# Nanobody Variants Against a NUDIX Hydrolase

The target is a NUDIX hydrolase, and the sequence shown may be one domain of it: MKYRRKGVSIIDTKKGILVCAIGDTYILPGGGARPWESRKRAAIRELFEETGLNTKKIKYLFKDVGIKWHDYKGRLVRNYSKVFLVDAVGIPRPSHEIRKIGYFNKKSKIKIGEGSKKIIEKYWNEFK

The starting binder is a nanobody, with residues numbered sequentially along the chain: QVQLVESGGALVQPGGSLRLSCAASGFIVYYFDMRWYRQAPGKEREWVAGMLEKSDDTSYEDSVKGRFTISRDDARNTVYLQMNSLKPEDTAVYYCNVFLGTDYWGQGTQVTVSS

Here is the predicted structure of the unmutated complex.
Amino acid sequence: MKYRRKGVSIIDTKKGILVCAIGDTYILPGGGARPWESRKRAAIRELFEETGLNTKKIKYLFKDVGIKWHDYKGRLVRNYSKVFLVDAVGIPRPSHEIRKIGYFNKKSKIKIGEGSKKIIEKYWNEFK
Amino acid sequence: QVQLVESGGALVQPGGSLRLSCAASGFIVYYFDMRWYRQAPGKEREWVAGMLEKSDDTSYEDSVKGRFTISRDDARNTVYLQMNSLKPEDTAVYYCNVFLGTDYWGQGTQVTVSS
């Protein structure tokens, strides 16, 4: 089992939690930390790269061990994520691998990834 | 809508060659790890080859190294598996795979290597 350090951003808006589509599935903005990079810095960097949003305030919330997935070598991988509450500025726009911006709430019909759903539900239950 | 469609499977003699294709839609293959798996009758699905996102880095299961080559055509959003020096042990259904928050699989394409 390979562990990947990841930074993840929760942006809680009146429309719901900001999420990004990769293919048909929406996930929280975020990505792997570089070897020289904290997971906080990775969360900030990935948010900008994926959405164009700048970070105004950032607060650590909790750690999350992600679902199992496979890398290109067929190895099982889990993300060792730090989850941050982010107060962001700007108008979100999809960039790089992101096809659409969406908002996830209890009435949403969008398909949310299992890992992101787990994180959002913990946020709703324990921190909101 | 995410879809993976494999093609190119056929019946071939030992020592022959085939090129499998995986046409992808609903995502851009360049940005994600792409993988080939195979499943022989009565066996578990096994990883065969993979290509690292945003690069030309590839990796292969030991029994296919030097015989199989994974490649990507970004213009056609398609991944290939070139299979040379085919052996009866390569007989399987071959699947293309990507992880986009969840695993997506194609329907598979049958490769049969028989004398």
């Amino acid at each position: 089992m390979k562990y990947r350090r990841k930074g993840v951003s929760i942006i809680d808006t009146k429309k719901g939690i900001l999420v990004c589509a990769i293919g048909d599935t929406y996930i929280l903005p975020g990505g792997g930390a570089r070897p020289w990079e904290s997971r906080k810095r990775a969360a900030i960097r990935e948010l900008f790269e994926e959405t164009g949003l700048n970070t105004k305030k950032i607060k650590y919330l909790f750690k999350d061990v992600g679902i199992k997935w496979h890398d290109y070598k067929g190895r099982l991988v889990r993300n060792y994520s730090k989850v941050f509450l982010v107060d962001a500025v700007g108008i979100p726009r999809p960039s790089h691998e992101i096809r659409k911006i969406g908002y996830f709430n209890k009435k949403s019909k969008i398909k949310i990834g299992e890992g992101s759903k787990k994180i959002i539900e913990k946020y709703w239950n324990e921190f909101k | 809508q995410v879809q993976l469609v494999e093609s190119g499977g056929a019946l071939v003699q030992p020592g022959g060659s085939l090129r499998l294709s995986c046409a992808a839609s609903g995502f851009i293959v360049y940005y994600f790890d792409m993988r080939w798996y195979r499943q022989a009758p009565g066996k578990e699905r096994e990883w065969v080859a993979g290509m690292l996102e945003k690069s030309d880095d590839t990796s292969y299961e030991d029994s296919v190294k030097g015989r199989f080559t994974i490649s990507r055509d970004d213009a056609r959003n398609t991944v290939y598996l070139q299979m040379n020096s085919l052996k009866p042990e390569d007989t399987a259904v071959y699947y293309c795979n990507v992880f986009l928050g969840t695993d997506y699989w194609g329907q598979g394409t049958q490769v049969t290597v028989s004398s």

The structures and the effects on binding described here are all computed, not measured: plausible predictions from a structural model that no experiment has checked.

## L52W

L52W, a change in CDR2 of the binder, is predicted to impair binding severely. In the starting design, Leu52 lies against the target's Tyr72, a loop residue. With Trp52 in its place, the model no longer settles on a trustworthy placement of the binder, so there are no new contacts to interpret. One inference is that the bulk of tryptophan's double ring is poorly accommodated here. The starting design remains the reference.

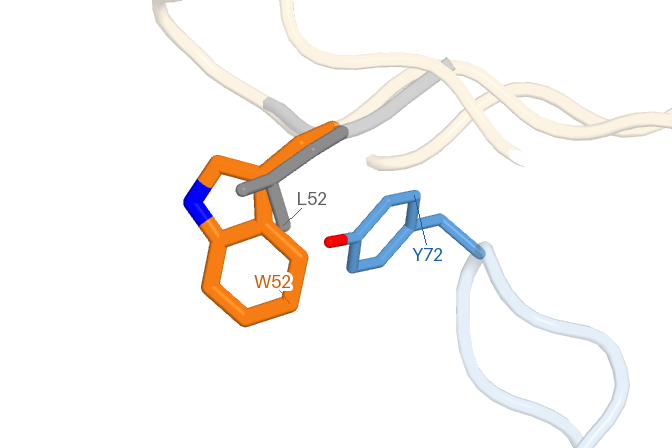
Close-up of L52W, with the old side chain in gray, the new one in orange and the target's Tyr72 in blue. Each close-up shows one of several predicted models, with close polar atoms joined by dashes; the text counts only contacts that most of the models share.

## G26N + R35H

G26N and R35H, both in CDR1, together send computed binding down. Residue 26 only grazes the target's Gly23 and Arg99, before and after the change. At position 35, the arginine side chain hydrogen-bonds to the backbone of the target's His70 and rests on Tyr72. His35 keeps that hydrogen bond and spreads its contact over His70, Asp71 and Tyr72, while the binder's Tyr37 gains a hydrogen bond to His70. The binder's Trp47, however, loses its packing against Tyr72, which may be part of the cost. The two changes cannot be separated, and the reference stays as it was.

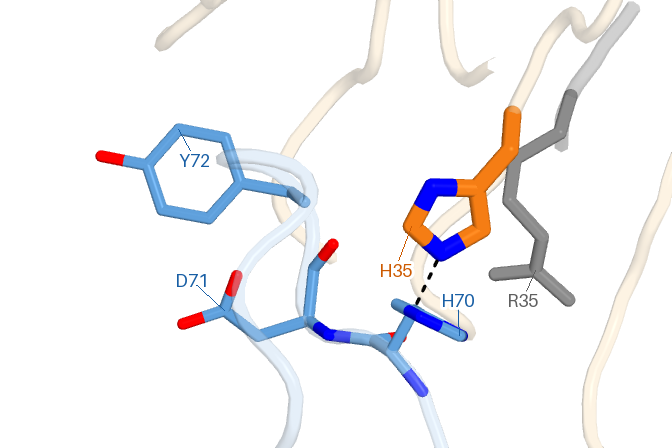
Close-up of R35H, with the target's His70, Asp71 and Tyr72.

## D33E + D57K

D33E in CDR1, joined by D57K in CDR2, is predicted to leave binding about where it was. The side chain of Asp33 hydrogen-bonds to the backbone of the target's Tyr72 and packs against that residue. Glu33, one carbon longer with the same negative charge, preserves both contacts and also reaches Asp71. Asp57 packs on Tyr72 as well, but Lys57 does little more than brush it. The gain at one position and the loss at the other may offset each other, though the pair does not show this directly. The reference is unchanged.

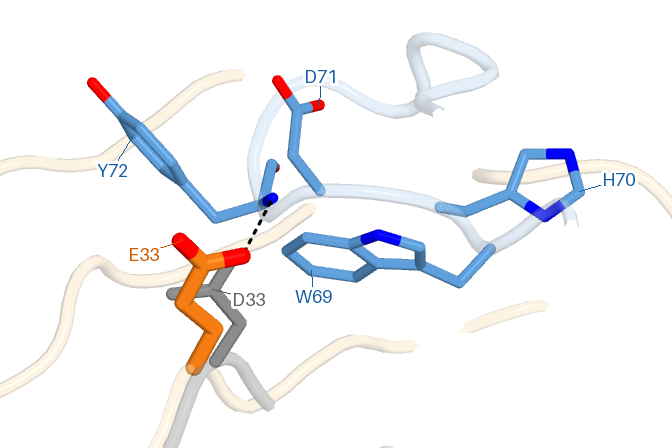
Close-up of D33E, with the target's Trp69, His70, Asp71 and Tyr72.

## F99W

F99W, in CDR3, produces no clear shift in computed binding. Phe99 has only a marginal contact with the target's Ile67. The larger Trp99 packs on both Ile67 and Trp69, as expected when one aromatic, water-avoiding side chain replaces a smaller one. That added contact brings no predicted benefit, and the contacts do not say why. The variant is not carried forward.

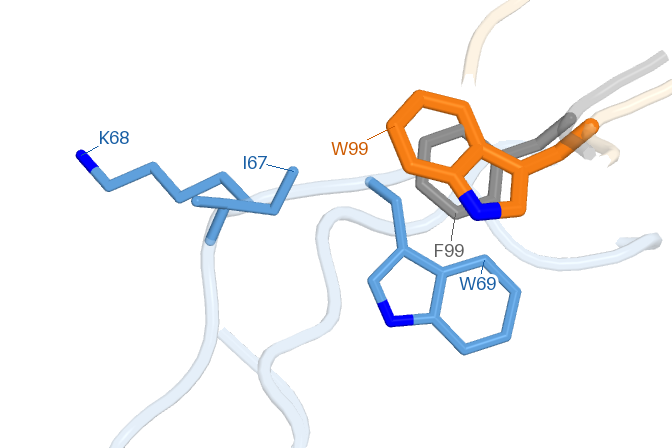
Close-up of F99W, with the target's Ile67, Lys68 and Trp69.

## F27L

F27L, a change in CDR1, is predicted to impair binding. Phe27 sits at the margin of the interface, where it lightly touches the target's Gly23. Leu27 is also hydrophobic but lacks the aromatic ring, and it makes no lasting contact with the target. Losing so slight a touch seems too little to account for the drop, so the contacts leave this result largely unexplained. The reference keeps Phe27.

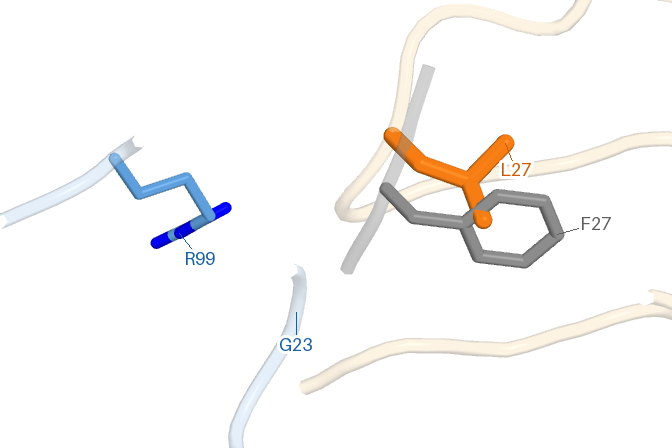
Close-up of F27L, with the target's Gly23 and Arg99.

## R35K

R35K, in CDR1, is predicted to improve binding. Both side chains are long and positively charged, and their listed contacts are identical: each hydrogen-bonds to the backbone of the target's His70 and packs against Tyr72. The positive charge and its anchoring role therefore survive the change, but nothing in the contacts shows why lysine should do better than arginine. This variant becomes the new reference, so Lys35 is carried forward.

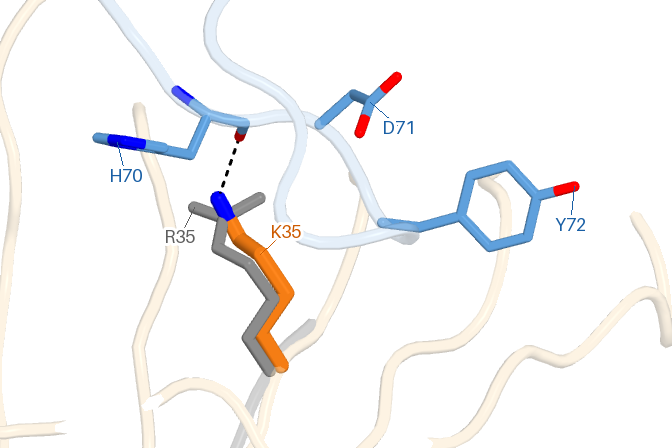
Close-up of R35K, with the target's His70, Asp71 and Tyr72.

## G101A

G101A, made in CDR3 of the design that already carries Lys35, sends computed binding up. Gly101, which has no side chain beyond a hydrogen, merely skims several target residues, among them Ile22, Ile27 and Ile67. Ala101 adds a single methyl group and packs on the target's Thr25. A plausible inference is that this small group turns passing contact into a steadier one without demanding much space. The variant becomes the reference, which now holds Lys35 and Ala101.

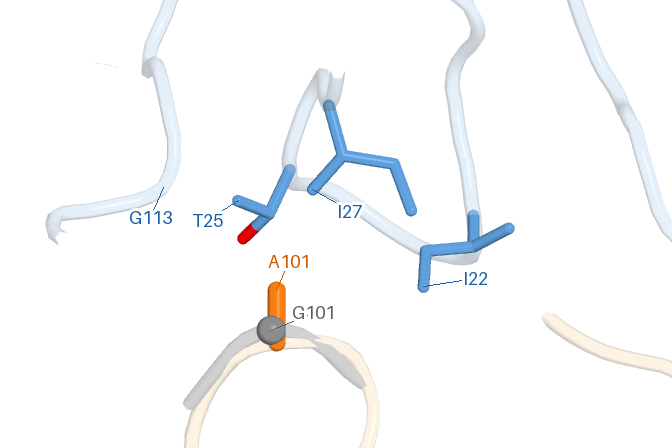
Close-up of G101A, with the target's Ile22, Thr25, Ile27 and Gly113.

## T58I

T58I, in CDR2, makes little difference to computed binding. Thr58 lies at the edge of the target's Tyr72 and touches it only faintly, and Ile58 does the same. Isoleucine is more hydrophobic, but with so little contact on either side of the change, there is little for that property to act on. The reference retains Thr58.

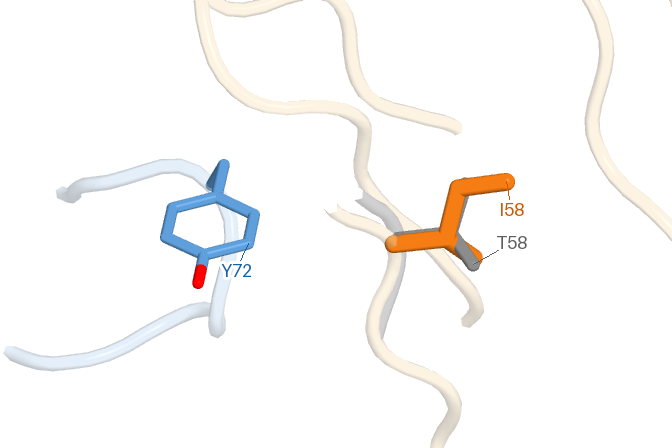
Close-up of T58I, with the target's Tyr72.

## L100K

L100K, in CDR3, is predicted to impair binding by a large margin. Leu100 packs its hydrophobic side chain against the target's Ile22. Lys100 gives up that contact and hydrogen-bonds to Thr25 instead, while the whole binder shifts on the target. Val2 of the binder loses its packing on Gly23 and Asp24, along with its backbone's hydrogen bond to Asp24. New contacts appear elsewhere, including packing of Asp33 on Trp69 and Asp71, and a salt bridge from the binder's Glu53 to the target's Arg4. They do not rescue the prediction. The likely problem is a charged side chain where a hydrophobic one had met isoleucine. The reference stands.

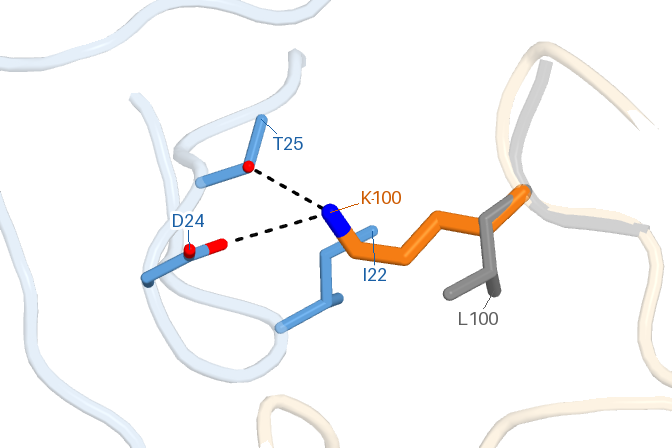
Close-up of L100K, with the old binder laid onto the new pose and the target's Ile22, Asp24 and Thr25 shown.

## Y31H + T102E

Y31H in CDR1 and T102E in CDR3, taken together, leave computed binding roughly level. Tyr31 packs against two target loop residues, His96 and Glu97, and His31 does likewise. Both side chains are aromatic, which may be why the contact survives. Thr102 has only faint contact with Thr25 and Lys111 of the target, whereas Glu102 forms a salt bridge with Lys111 through opposite charges. That extra pairing yields no visible gain for the pair as a whole. Neither change enters the reference.

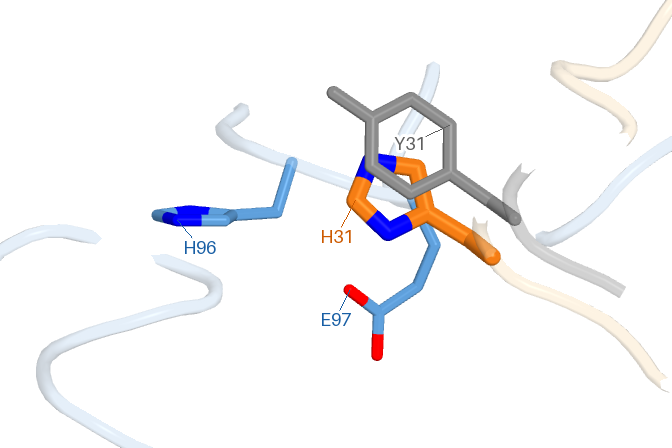
Close-up of Y31H, with the target's His96 and Glu97.

## L100P + A101M

L100P and A101M, neighbors in CDR3, are together predicted to impair binding greatly. Pro100 still packs on the target's Ile22, as Leu100 does. Met101 also turns to Ile22, abandoning the contact Ala101 makes with Thr25. Farther away, the side chains of Asp33 and Trp47 both lose their hydrogen bonds to the backbone of Tyr72, and Ser59 no longer packs on that residue. New contacts from Tyr37 and Trp47 to His70 do not make up the difference. The lost hydrogen bonds offer a reasonable explanation, but the blame cannot be divided between the two changes. The reference keeps Leu100 and Ala101.

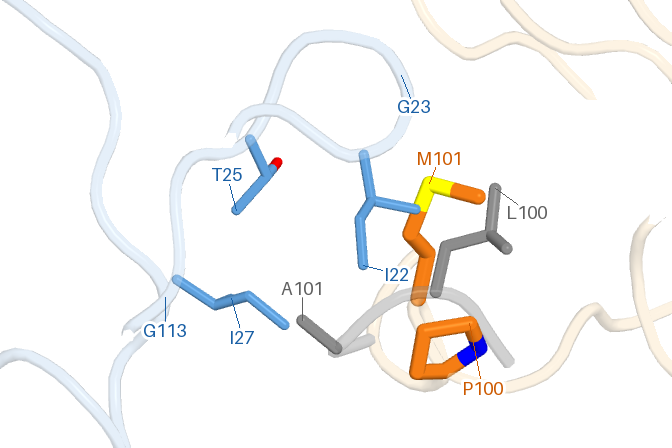
Close-up of L100P and A101M, with the target's Ile22, Gly23, Thr25, Ile27 and Gly113.

## Y31R

Y31R, in CDR1, is predicted to impair binding. Tyr31 rests on the target's His96 and Glu97. Arg31 keeps contact with Glu97 and forms salt bridges with Glu50 and Glu97, yet it loses the packing on His96. The binder's Glu53 and Lys54 also gain salt bridges, to the target's Arg4 and Glu46, while Val2 and Ala101 lose packing on Asp24 and Thr25. More charge pairing therefore accompanies a weaker prediction. Loss of the aromatic ring beside His96 may matter more than the added charge. The reference keeps Tyr31.

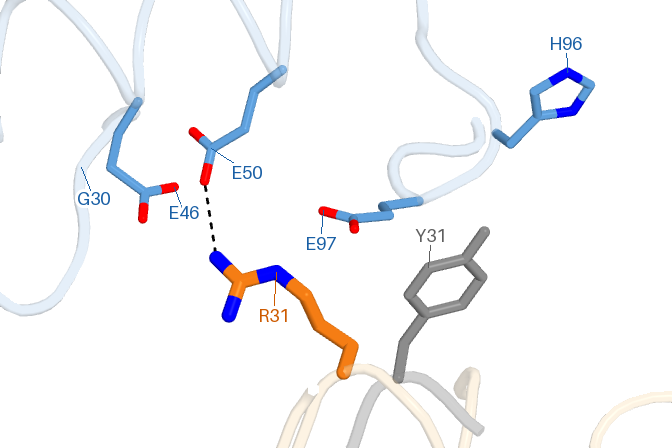
Close-up of Y31R, with the target's Gly30, Glu46, Glu50, His96 and Glu97.

## K35R + L52R

K35R in CDR1, which restores the starting residue, and L52R in CDR2 together give about the same computed binding. Arg35 hydrogen-bonds to the backbone of both His70 and Asp71 in the target and still packs on Tyr72. Arg52 packs on Tyr72 just as Leu52 does, and the binder's Lys54 gains a salt bridge with Glu97. These additions bring no net predicted gain. A benefit from one change could be hidden by a cost from the other, but this variant cannot settle that. The reference still carries Lys35 and Leu52.

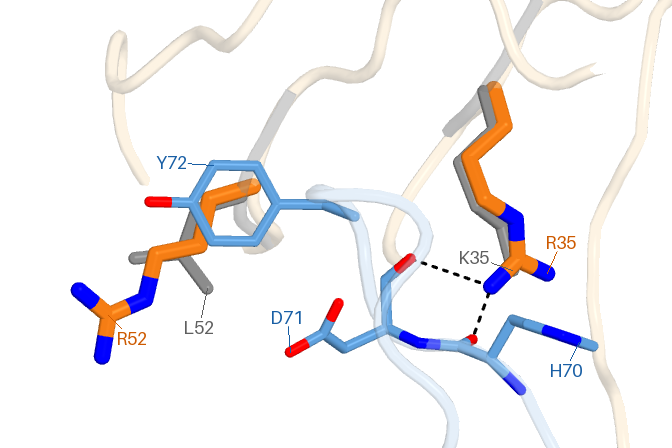
Close-up of K35R and L52R, with the target's His70, Asp71 and Tyr72.

## D57L

D57L, in CDR2, is predicted to have almost no effect on binding. In the reference, Asp57 hydrogen-bonds to the target's Tyr72 and packs against it. Leu57 cannot form a side-chain hydrogen bond and has only light contact with Tyr72. Leu100 and Ala101 also lose their packing on Ile22 and Thr25. A clear drop might be expected from these losses, but none is predicted, and the contacts do not explain why. Asp57 stays in the reference.

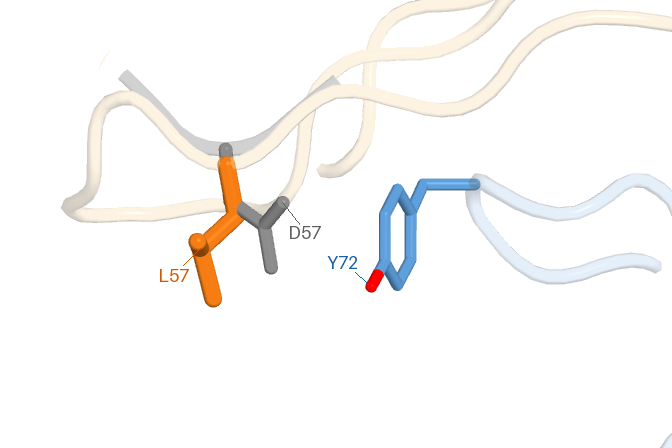
Close-up of D57L, with the target's Tyr72.

## L52F

L52F, in CDR2, leaves computed binding essentially unchanged. Leu52 packs on the target's Tyr72, and so does Phe52. Both side chains are hydrophobic, so the character of the contact is probably preserved, and the aromatic ring earns no evident advantage beside the tyrosine. The reference holds on to Leu52.

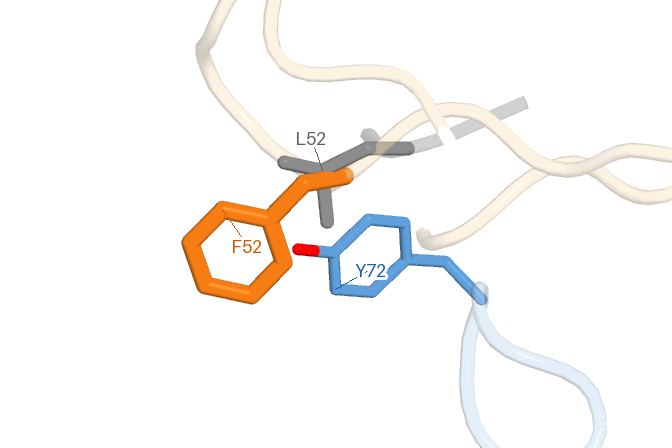
Close-up of L52F, with the target's Tyr72.

## D33N + L52R

D33N in CDR1 and L52R in CDR2, made together, are predicted to improve binding. Asn33 still packs on the target's Tyr72 but loses the hydrogen bond that Asp33 makes to its backbone. Arg52 maintains the packing on Tyr72, and Lys54 of the binder gains a salt bridge with Glu97. Removing a negative charge near the target's Asp71 may help, but the contributions of the two changes cannot be told apart. The variant becomes the reference, with Asn33, Lys35, Arg52 and Ala101.

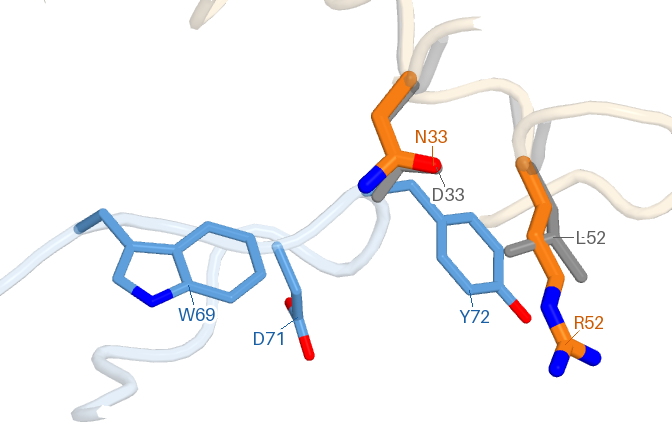
Close-up of D33N and L52R, with the target's Trp69, Asp71 and Tyr72.

## The final design

The best design overall combines D33N + R35K + L52R + G101A, and its computed binding is far better than that of the starting nanobody: QVQLVESGGALVQPGGSLRLSCAASGFIVYYFNMKWYRQAPGKEREWVAGMREKSDDTSYEDSVKGRFTISRDDARNTVYLQMNSLKPEDTAVYYCNVFLATDYWGQGTQVTVSS

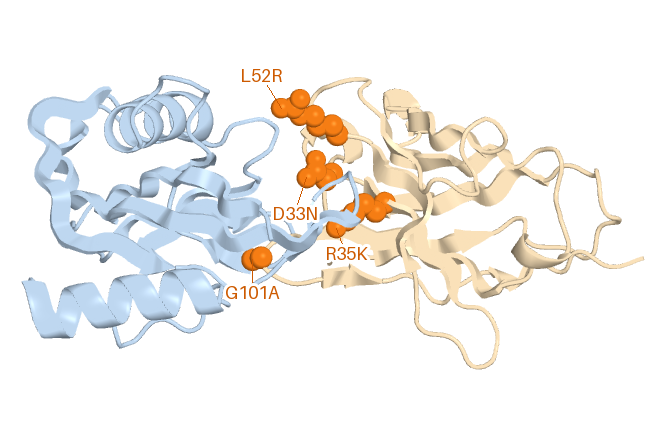
The whole final complex, with the target in pale blue, the binder in pale orange and the side chains that differ from the start as orange spheres.

## What this target wants from a binder

The predictions favor a binder centered on the target's Tyr72. In the final model, Asn33, Lys35, Trp47, Arg52, Asp57 and Ser59 all pack on it, and Trp47 also hydrogen-bonds to its backbone. Position 35 favors lysine, which reaches the backbone of His70. Arginine makes similar contacts but starts out weaker, and histidine appears only in a poorer pair.

At position 52, leucine and phenylalanine are predicted to be interchangeable, while tryptophan is best avoided. Arginine is acceptable in company, but its own contribution is unknown. Asparagine at 33 is likewise supported only alongside Arg52. Position 57 seems tolerant, since leucine there costs nothing noticeable.

Around Ile22, the predictions favor a hydrophobic leucine at position 100 and warn against lysine. Proline is also suspect, though it was modelled only together with Met101. Alanine is preferred to glycine at 101. Near His96 and Glu97, an aromatic residue at 31 looks safer than arginine, even though arginine gains salt bridges. Phenylalanine is favored over leucine at 27, for reasons the contacts leave open.

The broader lesson is that added contacts or charge pairs do not guarantee better predicted binding. What the predictions favor is keeping the packing around Tyr72 and Ile22, and treating any new salt bridge as a possible bonus, not a substitute.